The target is a bacterial HPt domain-containing protein.

Target sequence: MRSENSPRGDASSASGAGEQEQGQSAAARVWAQYRGMIFERLAAVETAATTMREASLTQEVRQEGVLEAHRLAGSLGMLGLQEGTRLAREIEHLLKEEPPASPDAPHRVAELAAALRVELEKGPA

Starting nanobody, numbered sequentially along the chain: QVQLVESGGALVQPGGSLRLSCAASGFTIRLGHMRWYRQAPGKEREWVAGMTPITGTTSYEDSVKGRFTISRDDARNTVYLQMNSLKPEDTAVYYCNVLYKDKYWGQGTQVTVSS

The predicted pose of the binder on its target:
Amino acid sequence: MRSENSPRGDASSASGAGEQEQGQSAAARVWAQYRGMIFERLAAVETAATTMREASLTQEVRQEGVLEAHRLAGSLGMLGLQEGTRLAREIEHLLKEEPPASPDAPHRVAELAAALRVELEKGPA
Amino acid sequence: QVQLVESGGALVQPGGSLRLSCAASGFTIRLGHMRWYRQAPGKEREWVAGMTPITGTTSYEDSVKGRFTISRDDARNTVYLQMNSLKPEDTAVYYCNVLYKDKYWGQGTQVTVSS
């Protein structure tokens, strides 16, 4: 349940080719460790976005989407992924609004969710 | 109407294996965000594993990584949880869950890991 049990001090896996560039930073290793959970959260956000665009959003799906967008923004912020954090926060705010502040909100949430997926598929720089 | 029916729960010895099944009806499981949860006696229900719709990207709670595998058979409209190297701590009722337009739960299947 808790995602905070990252292995610390595990530097040996970064040195496969001697002193020439380890292929991964500490951020990249943390990303690899949490990637599954991050995409799990994104999928819940995408489900909320899709159901809102299809005018079938239920309260349970909305609430899960809000919660997971919030958690995703926190995780991405800790990893230094600024654009992902911004996208997740904007999605969270739009999903929280009942009723939506704009008739364009369903389209905008869907666009933001798609952009967030593209951003996360890049991974850390 | 969406239905999820779990099966495969049993009593096994520590170190043993089980495969749980979750047969879905009322939707195409490839389109659902499929998850497994478990609830041990006296504890809150906790997420165990998930599989994203369509692409099937998997994710696992830390204590089961490397031991449990979620998989999906689109032709049978069924999701599985292969559980290996079972420990007494894995004793719980296991629930299938889907997020697909709404959130749905199965009735649960009991897994008991005991000598």
């Amino acid at each position: 349940m808790r995602s905070e049990n990252s292995p610390r001090g595990d530097a040996s896996s970064a040195s496969g080719a001697g002193e020439q560039e380890q292929g991964q930073s500490a951020a990249a290793r943390v990303w690899a460790q949490y990637r599954g959970m991050i995409f799990e959260r994104l999928a819940a956000v995408e489900t909320a976005a899709t159901t809102m665009r299809e005018a079938s959003l239920t309260q349970e799906v909305r609430q899960e989407g809000v919660l997971e967008a919030h958690r995703l923004a926190g995780s991405l912020g800790m990893l230094g992924l600024q654009e992902g954090t911004r996208l997740a926060r904007e999605i969270e705010h739009l999903l929280k609004e009942e009723p939506p502040a704009s008739p364009d909100a369903p389209h905008r949430v869907a666009e933001l969710a798609a952009a967030l997926r593209v951003e996360l598929e890049k991974g850390p720089a | 109407q969406v239905q999820l029916v779990e099966s495969g729960g049993a009593l096994v010895q520590p170190g043993g294996s089980l495969r749980l099944s979750c047969a879905a009806s009322g939707f195409t499981i490839r389109l659902g965000h499929m998850r497994w949860y478990r609830q041990a006696p006296g504890k809150e229900r906790e997420w165990v594993a998930g599989m994203t719709p369509i692409t099937g990207t998997t994710s696992y709670e830390d204590s089961v990584k490397g031991r449990f595998t979620i998989s999906r058979d689109d032709a049978r409209n069924t999701v599985y949880l292969q559980m290996n190297s079972l420990k007494p701590e894995d004793t719980a009722v296991y629930y299938c869950n889907v997020l697909y337009k709404d959130k749905y739960w199965g009735q649960g299947t009991q897994v008991t890991v005991s000598s």

All structures and binding outcomes here are computational predictions, and none has been measured.

Variant Gly50Asn is predicted to behave as a weaker binder than the starting design, which is our initial template. Gly50, in CDR2, only grazes the target's Glu40, and with asparagine there the nanobody cannot be placed reliably. Binder residues His33, Arg35, Trp47 and Ser59 already converge on that glutamate, so there may be little room for another side chain.

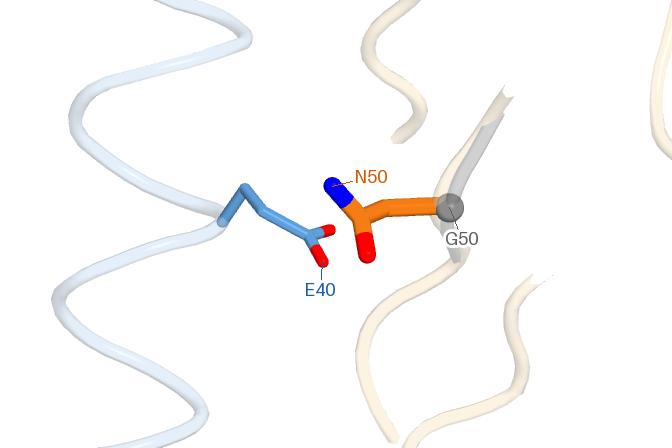
Gly50Asn laid onto the template's pose near target Glu40, with the old residue in gray, the new one in orange and the target in blue. The close-ups each come from a single predicted structure, whose polar contacts are dashed; the text goes by what most predictions agree on, which may be fewer bonds.

The predicted effect of Leu99His/Lys101Arg is to destabilize the complex severely. In the template's CDR3, Leu99 rests against target Ala44, Thr47 and Glu64, while Lys101 brushes target Thr51, Glu54, Ser56, Thr58 and Val61. The variant has no dependable binding mode. A polar ring could be a poor substitute for leucine against the methyl groups of alanine and threonine, but this pair cannot tell us which mutation is responsible.

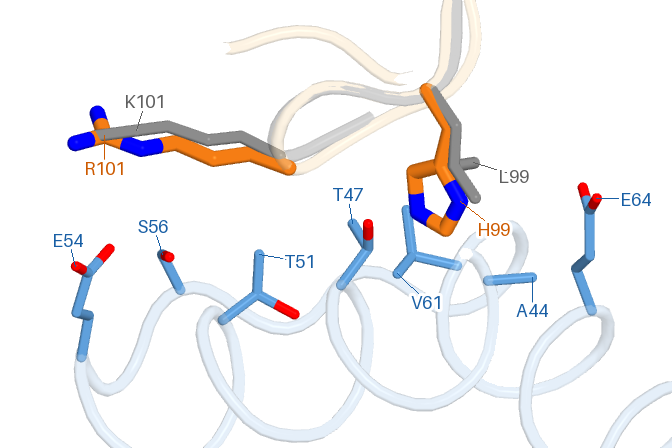
Leu99His/Lys101Arg laid onto the template's pose, with target Ala44, Thr47, Glu54 and Glu64 among the residues drawn.

With Met34Phe/Lys101Arg, the binder is expected to be much tighter, and this variant becomes the template. Arg101 forms a salt bridge to target Glu54, which the lysine only skimmed, although the binder's Trp47 loses its hydrogen bond to target Glu40. Residue 34, in CDR1, has no lasting contact with the target as either amino acid. It usually faces the nanobody core, so phenylalanine might brace the neighboring His33 and Arg35. The credit cannot be divided between the mutations, but arginine is evidently acceptable here, which casts suspicion on His99 in the previous variant.

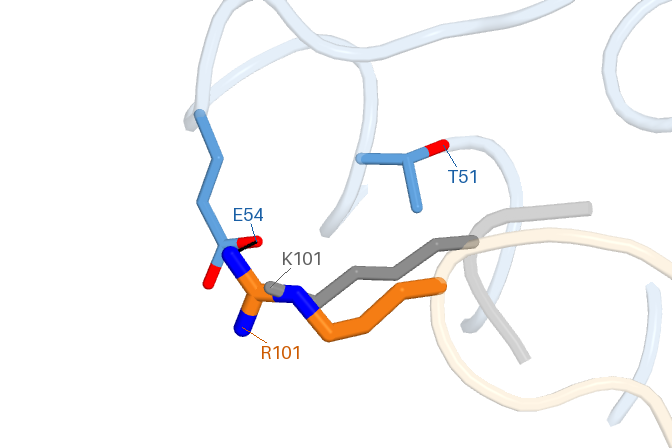
Lys101Arg with target Thr51 and Glu54.

Variant Gly50Glu/Thr57Ile is predicted to be a badly compromised binder. Both CDR2 positions lie at the margin of contact in the template, Gly50 by target Glu40 and Thr57 by the target's Arg35, Gly36 and Phe39. After mutation, no reliable arrangement of the two proteins emerges. Glutamate at 50 would add bulk and a like charge beside Glu40, which fits the earlier trouble with asparagine, though Ile57 may contribute too.

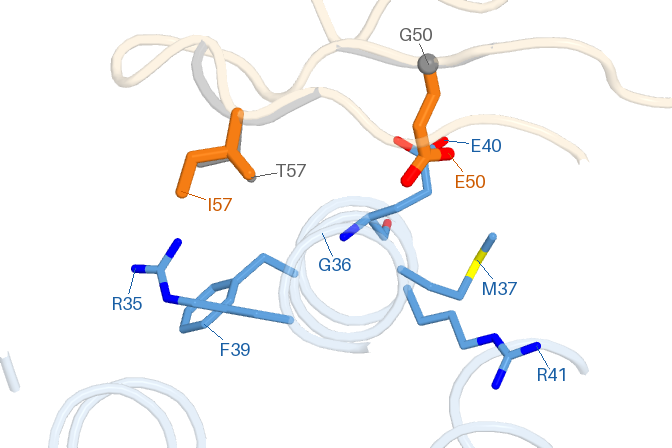
Gly50Glu/Thr57Ile laid onto the template's pose, with target Arg35, Gly36, Phe39 and Glu40 among the residues drawn.

Thr55Tyr greatly destabilizes the modelled complex. Neither threonine nor tyrosine at this CDR2 position holds a contact with the target, yet the nanobody shifts its pose. The contacts do not explain the loss, although a large aromatic ring could alter the shape of the loop.

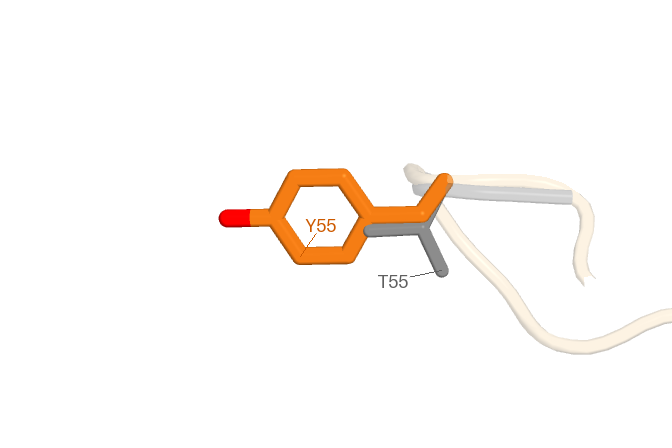
Thr55Tyr with the old binder laid onto the new pose and no target residue close enough to draw.

For Thr57Asp/Arg101Val, predicted binding is about on par with the template, which we keep. Asp57 turns a glancing contact into a salt bridge with the target's Arg35. Meanwhile, Val101 gives up the bridge to target Glu54 and only lightly meets target Thr51, Ser56 and Val61. One ion pair may be compensating for the other, or neither may count for much. Either way, Arg101 is dispensable in this combination.

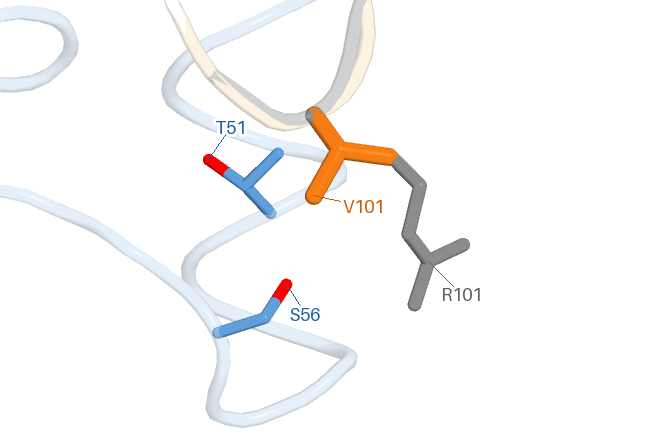
Arg101Val near target Thr51 and Ser56, with the old binder laid onto the new pose.

Variant Thr52Val behaves as a much poorer binder in the prediction. Thr52, in CDR2, sits snugly against target Ala43, whereas valine makes only faint contact. The two side chains are nearly the same size, with a methyl replacing a hydroxyl. That hydroxyl shows no hydrogen bond to the target, so I suspect it helps hold the loop in the shape that fits against Ala43.

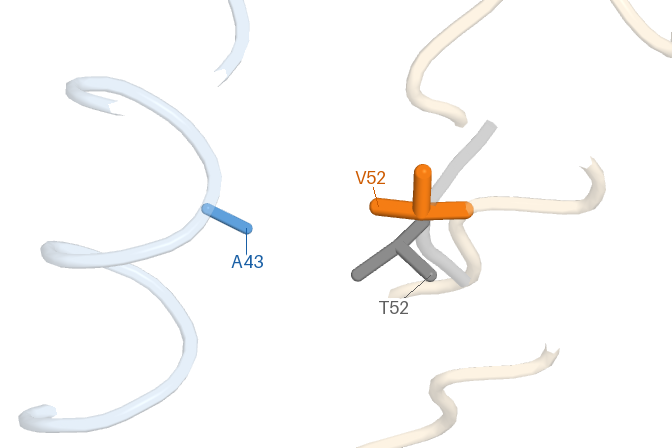
Thr52Val beside target Ala43, with the old binder laid onto the new pose.

The computed outcome of Lys103Tyr is a far less stable complex. Lys103, in CDR3, makes a salt bridge with target Glu64, and the tyrosine variant finds no convincing way to sit on the target. Tyrosine can donate a hydrogen bond, but it has neither the charge nor the flexibility of lysine. This acidic part of the target seems to need a positive partner.

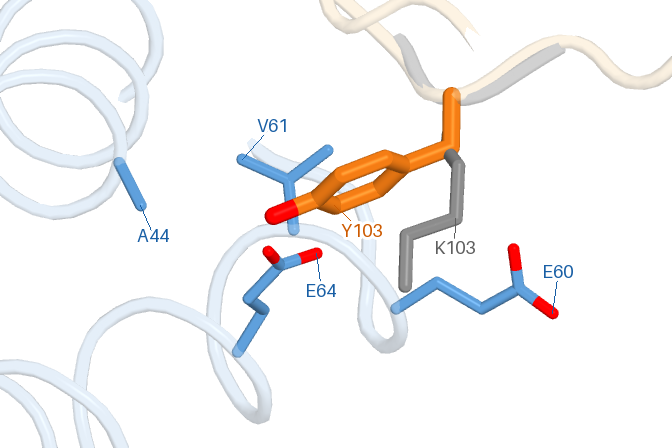
Lys103Tyr laid onto the template's pose among target Ala44, Glu60, Val61 and Glu64.

With Arg35Gly, the nanobody is expected to bind far more loosely than the template. Its Arg35 supplies the other salt bridge to target Glu64, and in the starting design it also paired with target Glu40. Glycine removes the whole side chain, and the binding mode becomes uncertain. Taken with Lys103Tyr, this suggests that neither positive charge at Glu64 can cover for the other.

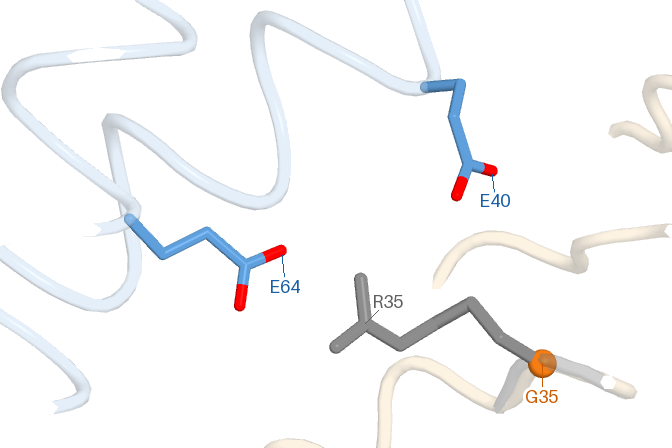
The binder's Arg35Gly laid onto the template's pose near target Glu40 and Glu64.

Variant Leu99Glu is predicted to be a severely weakened binder. Leucine covers target Ala44 and Thr47 in the current template, while the glutamate variant cannot be positioned with any assurance. A carboxylate would probably shed water against this small, largely nonpolar surface without finding a charged partner, and it would lie near target Glu64 as well.

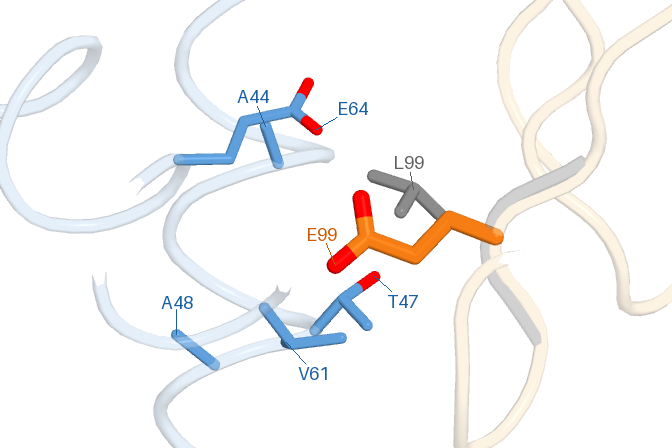
Leu99Glu laid onto the template's pose among target Ala44, Thr47, Ala48, Val61 and Glu64.

Ser59Gly/Leu99Tyr is computed to destabilize the complex sharply. Ser59, in CDR2, lies against target Gly36 and Met37 and hydrogen bonds to target Glu40, and Leu99 provides the contact with target Ala44 and Thr47. No trustworthy pose survives the double mutation. Glycine lacks the hydroxyl and tyrosine may be too large for the leucine's place, so either could account for the result.

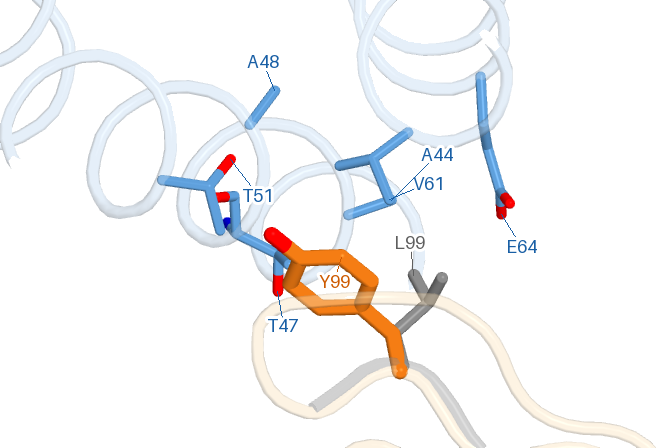
Leu99Tyr laid onto the template's pose, with target Ala44, Thr47, Val61 and Glu64 among the residues drawn.

For Asp102Glu, the prediction is much looser binding than the template's. Asp102, in CDR3, touches and hydrogen bonds to target Thr58, despite the like charge of target Glu60 nearby. The longer glutamate loses Thr58 and comes up against Glu60 itself. The pose shifts, and although Leu99 picks up target Val61, Trp47 loses target Met37 and Ser59 loses its hydrogen bond to target Glu40. One extra methylene thus appears to disturb even the other end of the interface.

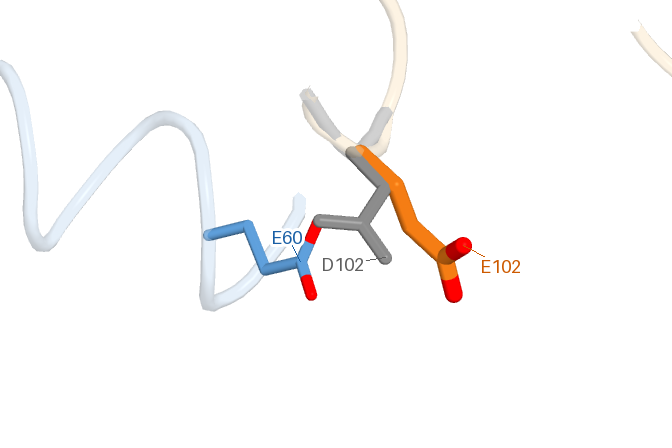
Asp102Glu beside target Glu60, with the old binder laid onto the new pose.

Variant Arg35Asn/Arg101Gln is predicted to be a greatly impaired binder. Two arginines that pair with target Glu64 and Glu54, respectively, become shorter, neutral amides, and the nanobody's placement is left unresolved. Position 35 is the likelier cause, since removing that arginine alone was very costly, whereas Arg101 could be replaced when Asp57 was present.

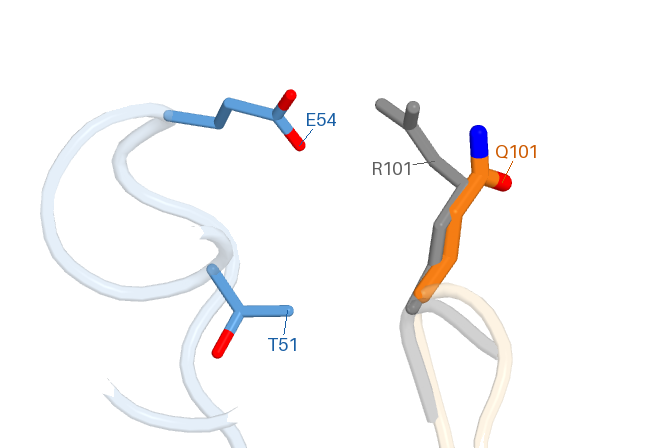
Arg101Gln laid onto the template's pose near target Thr51 and Glu54.

The expected outcome of Ser59Ile/Arg101Lys is a heavy loss of complex stability. The template has Ser59 hydrogen bonded to target Glu40 and Arg101 paired with target Glu54, but the variant yields no credible pose. Lysine keeps the charge and was compatible with a defined complex in the starting design. That points toward the branched, nonpolar isoleucine, though the two mutations are not separated here.

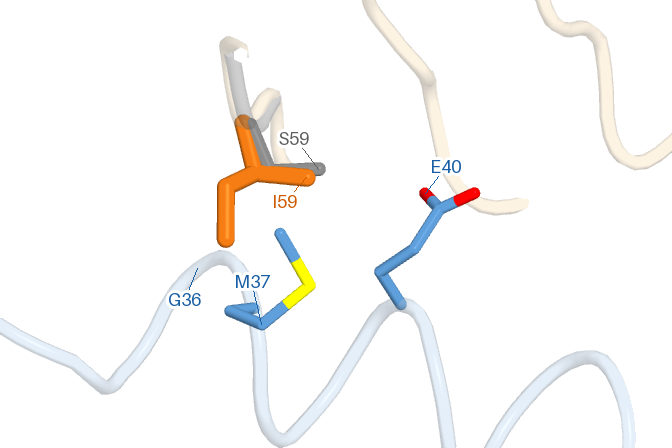
Ser59Ile laid onto the template's pose beside target Gly36, Met37 and Glu40.

With Ser59Leu, modelled binding is far weaker than the template's, and again no dependable pose is found. This single mutation shows that position 59 is sensitive on its own. Serine fits close to the target helix at Gly36 and Met37 while offering a hydroxyl to Glu40. Leucine, like isoleucine, would crowd that spot, and neither they nor glycine can supply the side-chain hydrogen bond.

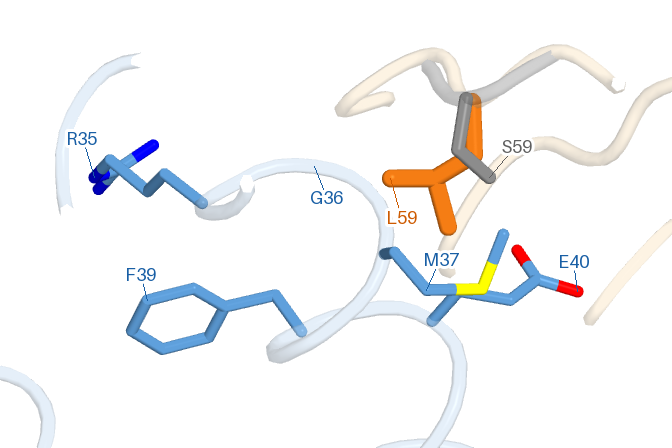
Ser59Leu laid onto the template's pose among target Arg35, Gly36, Met37, Phe39 and Glu40.

Variant Ile54Arg is predicted to behave as a much improved binder and becomes the template. This CDR2 residue makes no persistent contact with the target before or after mutation, so direct contacts do not account for the gain. An added positive charge might complement the glutamate-rich site from a distance, or arginine might suit the loop better than isoleucine, but both ideas are conjecture.

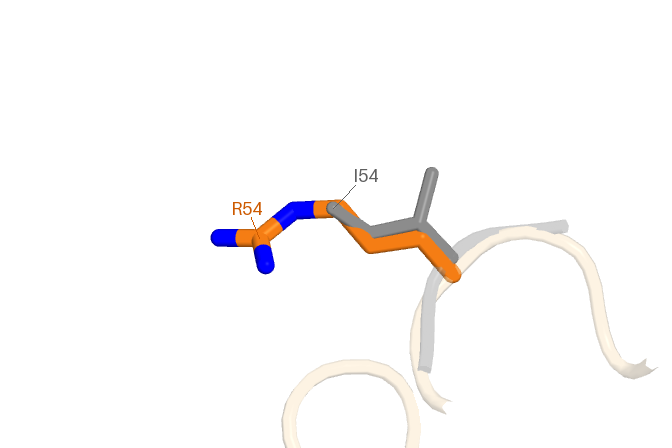
Ile54Arg, with no target residue near enough to be drawn.

The best design overall therefore carries Met34Phe/Ile54Arg/Lys101Arg. Its interface is modelled with confidence, and its predicted binding is far better than that of the starting nanobody.

Final sequence: QVQLVESGGALVQPGGSLRLSCAASGFTIRLGHFRWYRQAPGKEREWVAGMTPRTGTTSYEDSVKGRFTISRDDARNTVYLQMNSLKPEDTAVYYCNVLYRDKYWGQGTQVTVSS

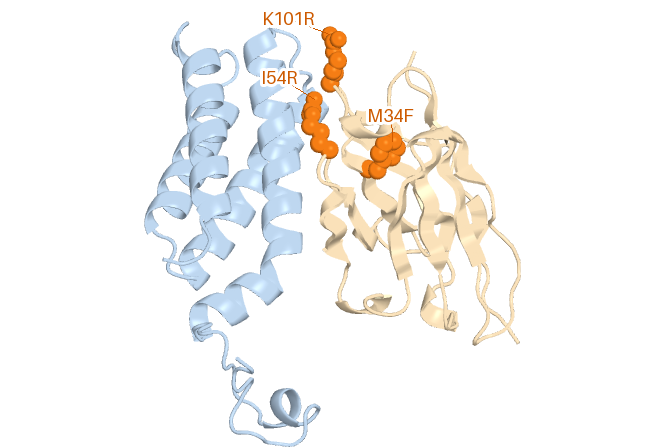
The final complex, with the target in pale blue, the binder in pale orange and the side chains that differ from the start as orange spheres.

The predictions favor a binder that satisfies the target's Glu40 and Glu64 and fits closely over the small helical residues nearby. At Glu64, that means two long, positive side chains, the binder's Arg35 and Lys103. At Glu40, it means hydrogen bonds from His33 and the small hydroxyl-bearing Ser59, with Trp47 alongside, although His33 and Trp47 were never varied. The aliphatic Leu99 suits the surface around target Ala44, Thr52 suits target Ala43, and the short Asp102 reaches target Thr58 without pressing on Glu60.

There appears to be more freedom at the edges. The predictions favor Arg54 in the binder, and Phe34 together with Arg101, yet none of these is among the final model's main contacts, where even the salt bridge from Arg101 to target Glu54 no longer features. Asp57 with Val101 is a comparable alternative to Thr57 with Arg101.

The changes to avoid, on these predictions, are removing either positive charge at target Glu64, adding bulk at binder positions 50 or 59 beside target Glu40, putting an acid or probably a polar ring at 99, and placing tyrosine at 55. Even conservative swaps are disfavored where the fit is close, so Thr52 and Asp102 are best kept as they are.